Scientist: What surface does this nanobody cover on its target, the RNA-binding protein Hfq from Clostridioides difficile?

The target sequence: MKNTVLNLQDLFLNNARKERIPVTIYLVNGVQVKGLVKGFDSYIILIEGDNRQQNMIYKHAVSTIQPGKYINLTNQNQNNNNNNNR

The starting binder: EVQLVESGGGLVQPGRSLTLSCAASGFTIRGIIMGWYRQAPGKQRELVAAIFRRFPVYADSVKGRFTISRDNAKNSIYLQMNSLRPEDTALYYCAKLRPPPHVNLSSKNVDYWGQGTQVTVSS

The predicted pose of the binder on its target:
Amino acid sequence: MKNTVLNLQDLFLNNARKERIPVTIYLVNGVQVKGLVKGFDSYIILIEGDNRQQNMIYKHAVSTIQPGKYINLTNQNQNNNNNNNR
Amino acid sequence: EVQLVESGGGLVQPGRSLTLSCAASGFTIRGIIMGWYRQAPGKQRELVAAIFRRFPVYADSVKGRFTISRDNAKNSIYLQMNSLRPEDTALYYCAKLRPPPHVNLSSKNVDYWGQGTQVTVSS
């Protein structure tokens, strides 16, 4: 019962970070930010783009986060952040 | 009206520590990305560290040695610099970055700069 609610955004972000899968983040104002997820917390996503430019993106300004290519989660990866919390 | 006043620079030997302080006035730092940048002679200003709330970011060259922090009550940020090296010699600037929705942390997106405080690491 308690584990039926997952934070899918954080699961997605952590997977993209660990697998170094590029993402495109669409903001509510129409701006797009592309790059690798370097870290995140409850408020912020850190994205490293071209030429190692770093962007701090507010989570509540995010409309959509899309992988740059297909994310290899077809087997429904069951990793959760608490098991890998270090 | 917006002012950023750095302090704490000086001359130190390699391996020693310094703490830089930056007092902000004219705005509250809460909800703002604040940063430390540095400029060595003949070089461009480069990011050292930035912070939003409790989320810090560091340049690779200082990770593990420097710690950025903030104190909203004092409207200030700090940079603890440990294990200082001669290549850390630079003029260190406090910076207020441009407001959201996202912030590129290059020096070109700094909204306001402080006047800088000199850090010199030499034996």

Colleague: Mostly strands and their adjoining loops. The binder's CDR2 lies over target residues Y43, I44, L46, M56 and Y58, CDR1 reaches M56, and CDR3 runs along the strand carrying Q54 and M56. Numbering is sequential along each chain and follows no antibody scheme. All structures and binding effects here are computed, and none is measured.

Scientist: How does the H102V mutant compare with the starting design in affinity?

Colleague: It is predicted to do slightly better, and becomes the incumbent, the design on which the next change is made. In CDR3, valine rests against the same target residues as histidine: L27, V33, N55 and I57. That patch is mostly hydrophobic, so a nonpolar side chain plausibly suits it better.

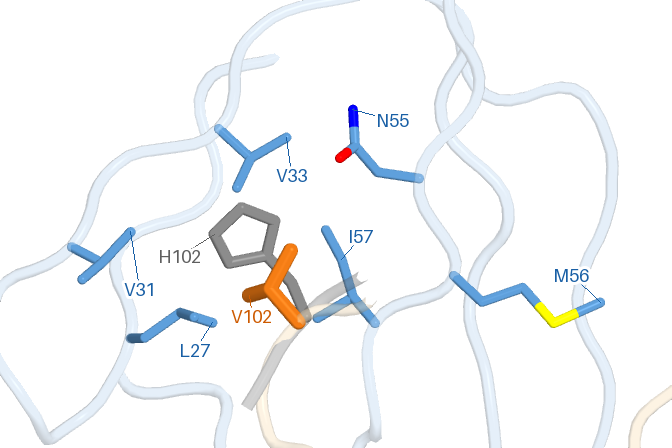
H102V beside target L27, V31, V33, N55, M56 and I57, with the old side chain gray, the new one orange and target residues blue. The close-ups each come from a single predicted structure, whose polar contacts are dashed; the discussion ignores those that don't recur across predictions.

Scientist: What happens to affinity when L97Y/K108S/N109D is introduced?

Colleague: Predicted affinity rises, and all three changes are kept. None of these CDR3 positions makes lasting contact with the target, before or after, so contacts don't explain the gain. The loop becomes more negative and its shape preferences may shift, but no single change can take the credit.

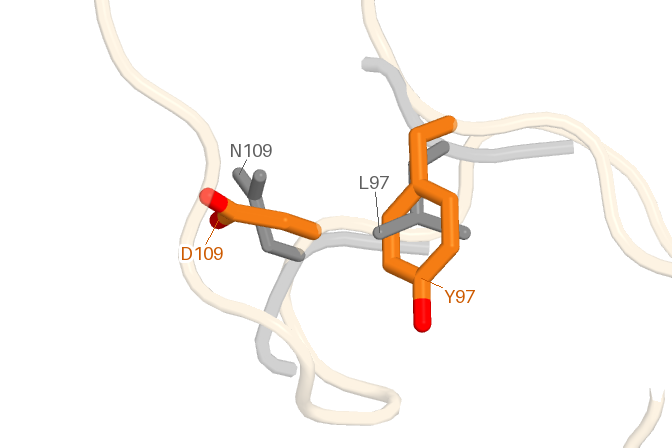
The L97Y and N109D changes, with no target residue near enough to be drawn.

Scientist: What's the verdict on P56T?

Colleague: Favourable: modelled binding improves, and the change stays. Neither residue at this CDR2 position holds onto the target. Elsewhere, binder I33 picks up target Y58, while binder V57 loses target M56. Proline restricts the backbone, so replacing it may let the loop settle differently.

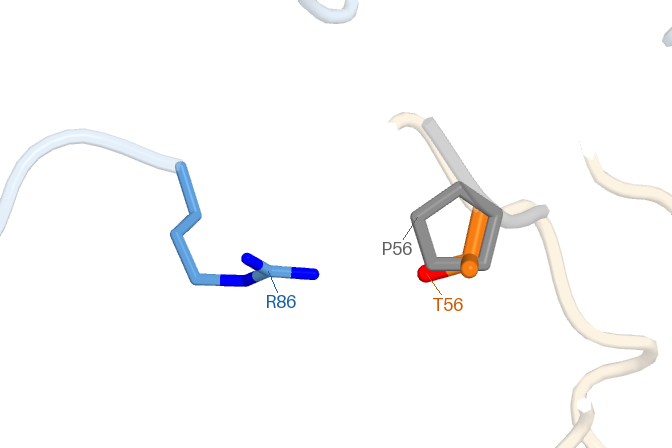
P56T, shown with target R86.

Scientist: Is the I33Y mutant worse at binding than the incumbent?

Colleague: No, they are predicted to be comparable, so the incumbent stands. In CDR1, isoleucine contacts target M56 and Y58, whereas tyrosine contacts I44 and M56. Binder V57 also regains target M56, and binder P101 meets target A61. The ring seems to trade one set of contacts for another of similar worth.

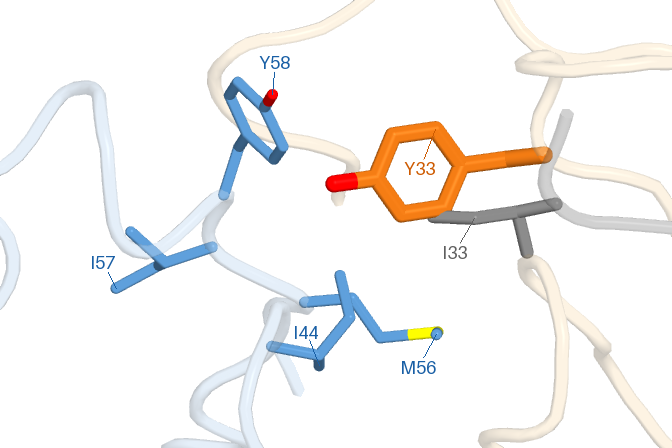
I33Y among target I44, M56, I57 and Y58.

Scientist: How does I33L compare with the incumbent?

Colleague: It falls short in predicted affinity and is dropped. Leucine keeps target M56 but loses Y58. In CDR3, binder N104 loses a hydrogen bond to target N55 and binder L105 leaves target M56, though binder S106 meets target Q53. Binder R53 gains a hydrogen bond to target Y43 but comes near the likewise positive target R86. Since leucine and isoleucine differ only in branching, shape appears to matter here beyond hydrophobicity.

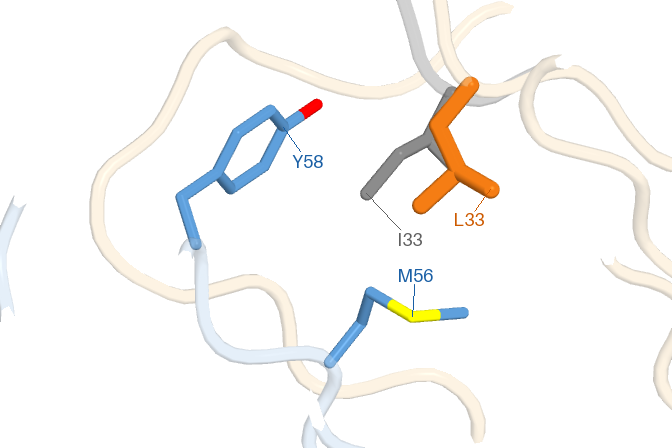
I33L beside target M56 and Y58.

Scientist: What does V57F do to affinity?

Colleague: Computed affinity falls sharply, so valine stays. This CDR2 valine sits against target L46. With phenylalanine, the binder cannot be placed reliably on the target, leaving no new contacts to interpret. The ring may simply be too bulky for the space.

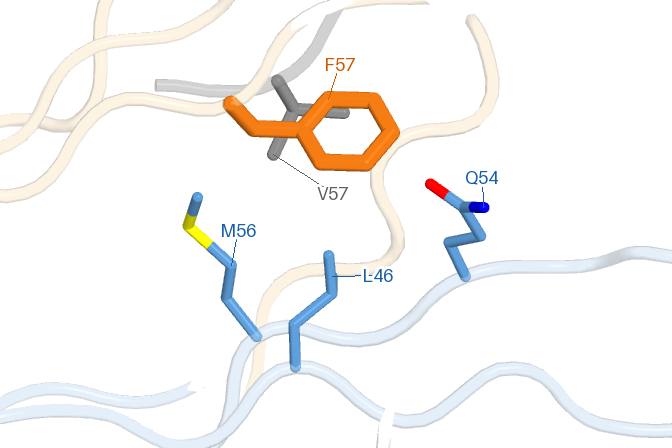
V57F with target L46, Q54 and M56.

Scientist: And the verdict on P100L?

Colleague: Favourable, with stronger binding predicted, making this the incumbent. Proline and leucine both only graze target Y58, so direct packing hardly explains it. Further along CDR3, V102 recovers a contact with target V33 that had lapsed, while P101 loses target L27 and N104 loses its hydrogen bond to target N55. The benefit may come from a freer backbone.

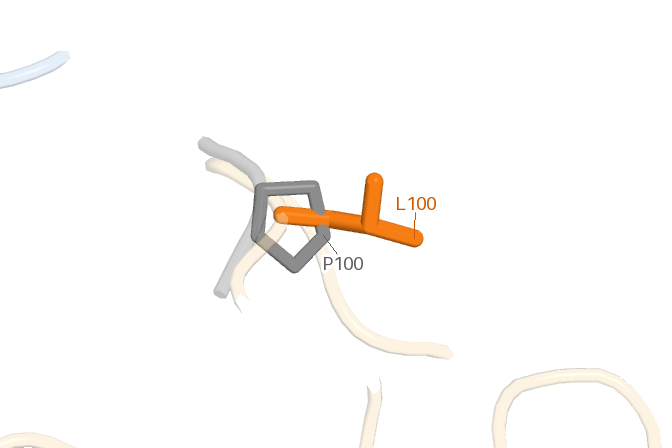
P100L, with no target residue close enough to appear.

Scientist: Does I33N bind worse than the incumbent?

Colleague: Yes, it is predicted to, and isoleucine is retained. Asparagine only brushes target M56 and Y58, where isoleucine packs against both. Binder F52 also loses target Y43, although binder R53 gains a hydrogen bond to it. A small polar amide is probably a poor cover for these methionine and aromatic side chains.

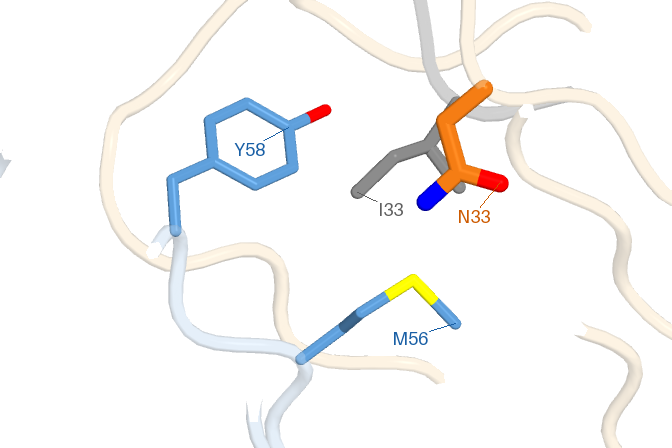
I33N next to target M56 and Y58.

Scientist: How does V57N measure up against the incumbent?

Colleague: It matches it closely in modelled affinity and is not adopted. Asparagine preserves valine's contact with target L46 and adds a hydrogen bond to target Q54. That bond may just repay the cost of taking the amide out of water. Together with V57F, this suggests that size matters more than polarity here.

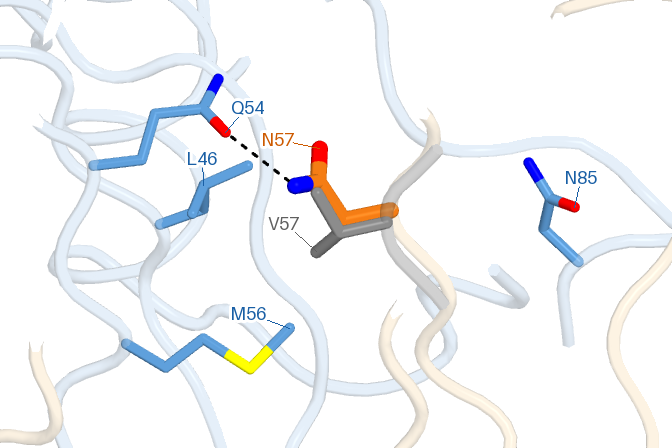
V57N with target L46, Q54, M56 and N85.

Scientist: What happens to affinity with F52H?

Colleague: It rises slightly in the prediction, and the change is carried forward. In CDR2, histidine lies against target Y43, I44 and Y58, just as phenylalanine does. The backbone of binder G31 gains a hydrogen bond to target Y58, and binder V57 returns to target M56. A smaller, more polar ring may fit a little better beside the tyrosines.

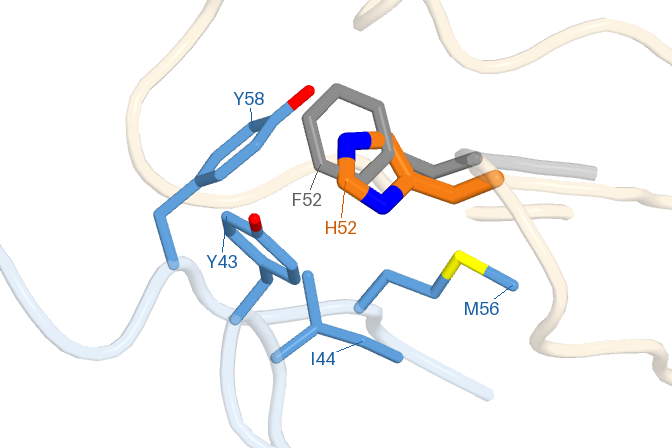
F52H among target Y43, I44, M56 and Y58.

Scientist: What's the verdict on L100V?

Colleague: Neutral. Expected binding is about unchanged, and leucine stays. Valine likewise only skims target Y58, while binder P101 gains target A61. This fits the idea that the earlier improvement comes from removing proline more than from leucine's particular shape.

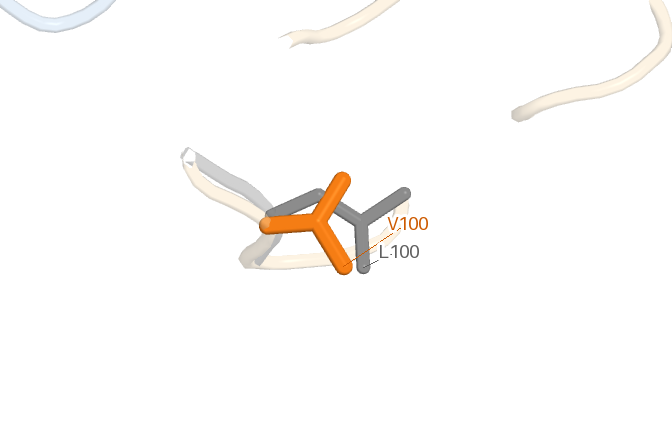
L100V, with no target residue within drawing distance.

Scientist: Is V103I a worse binder than the incumbent?

Colleague: No, the predictions are comparable, and valine remains. Either residue at this CDR3 position forms a backbone-to-backbone hydrogen bond with target M56, which may be why a slightly longer side chain matters little. Binder G31 loses its bond to target Y58 and binder V57 its contact with target M56, without evident cost.

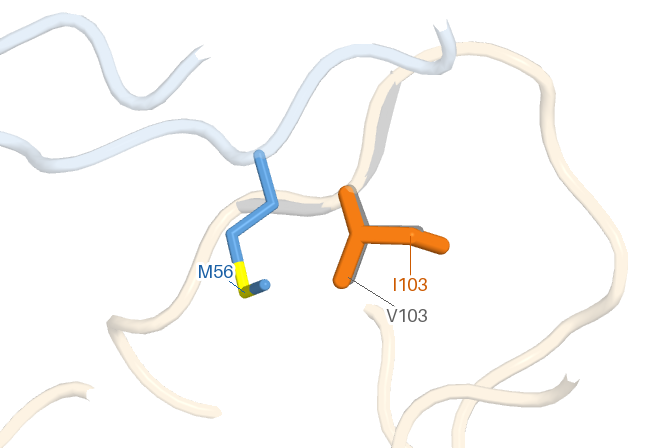
V103I beside target M56.

Scientist: How does the R53Y mutant compare in affinity?

Colleague: It is predicted to fall short of the incumbent, so arginine stays in CDR2. Both side chains lean on target Y43. With tyrosine, binder H52 gains a hydrogen bond to target Y58 but loses target I44, and binder G31 and V57 lose target Y58 and M56 respectively. Those last two losses also accompany the neutral V103I, so the shift at H52, or the loss of arginine's charge and flexibility, is a likelier cause.

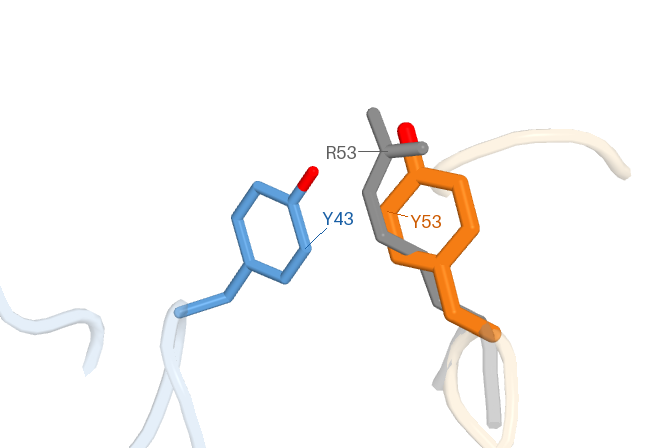
R53Y with target Y43.

Scientist: What happens to affinity when S106Q is introduced?

Colleague: Computed affinity holds steady, and the incumbent stands. This CDR3 serine has no persistent target contact, whereas glutamine packs against target Q53 and hydrogen bonds to the backbone of target Q54. Binder V57 loses target M56. The new contacts may only offset the cost of ordering a flexible polar side chain.

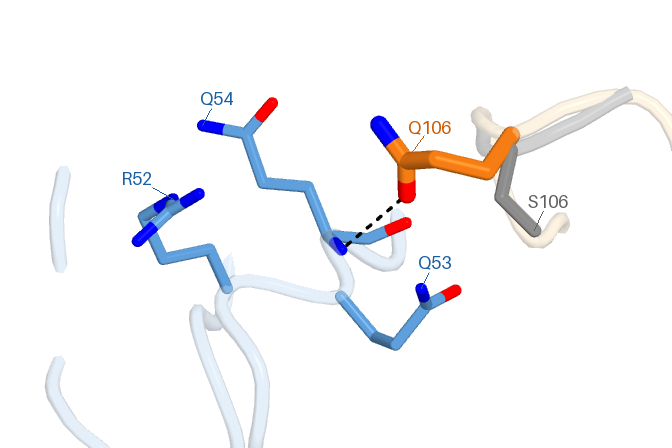
S106Q near target R52, Q53 and Q54.

Scientist: Which design comes out best overall?

Colleague: The one carrying F52H/P56T/L97Y/P100L/H102V/K108S/N109D. It is predicted to bind far better than the starting design, and its interface is modelled with confidence.

Its sequence: EVQLVESGGGLVQPGRSLTLSCAASGFTIRGIIMGWYRQAPGKQRELVAAIHRRFTVYADSVKGRFTISRDNAKNSIYLQMNSLRPEDTALYYCAKYRPLPVVNLSSSDVDYWGQGTQVTVSS

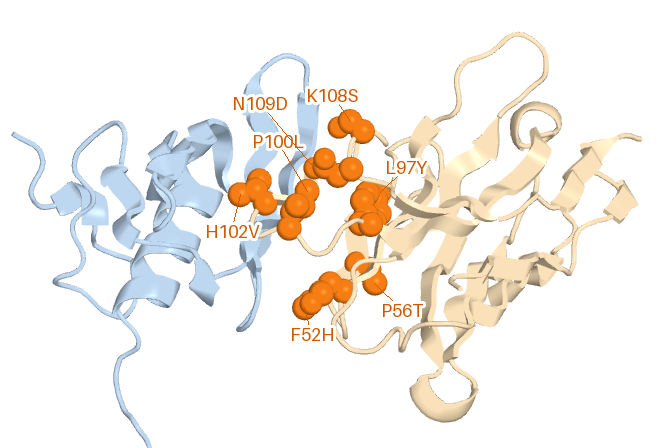
The whole final complex, with the target pale blue, the binder pale orange and side chains that differ from the start as orange spheres.

Scientist: So what does this target want from a binder?

Colleague: The predictions favor backbone pairing flanked by well-fitted side chains. Binder P101, V103 and L105 form backbone hydrogen bonds with target Y58, M56 and Q54 respectively, while the compact, nonpolar V102 covers target L27, V33, N55 and I57. Binder F55, never varied, spreads its ring over target G39, F40, D41, I44, L46 and M56.

At binder position 33, they favor a side chain that covers target M56 and a neighbour, as isoleucine and tyrosine do. Histidine has a slight edge over phenylalanine at binder position 52, arginine is preferred at 53, and 57 takes something compact, either valine or asparagine. Replacing the binder's prolines at 56 and 100 helps in the models, as does L97Y/K108S/N109D taken together, despite little direct contact.

The changes to avoid are leucine or asparagine at binder position 33, tyrosine at 53 and, above all, phenylalanine at 57. An extra hydrogen bond to target Q54 is tolerated but brings no clear predicted gain.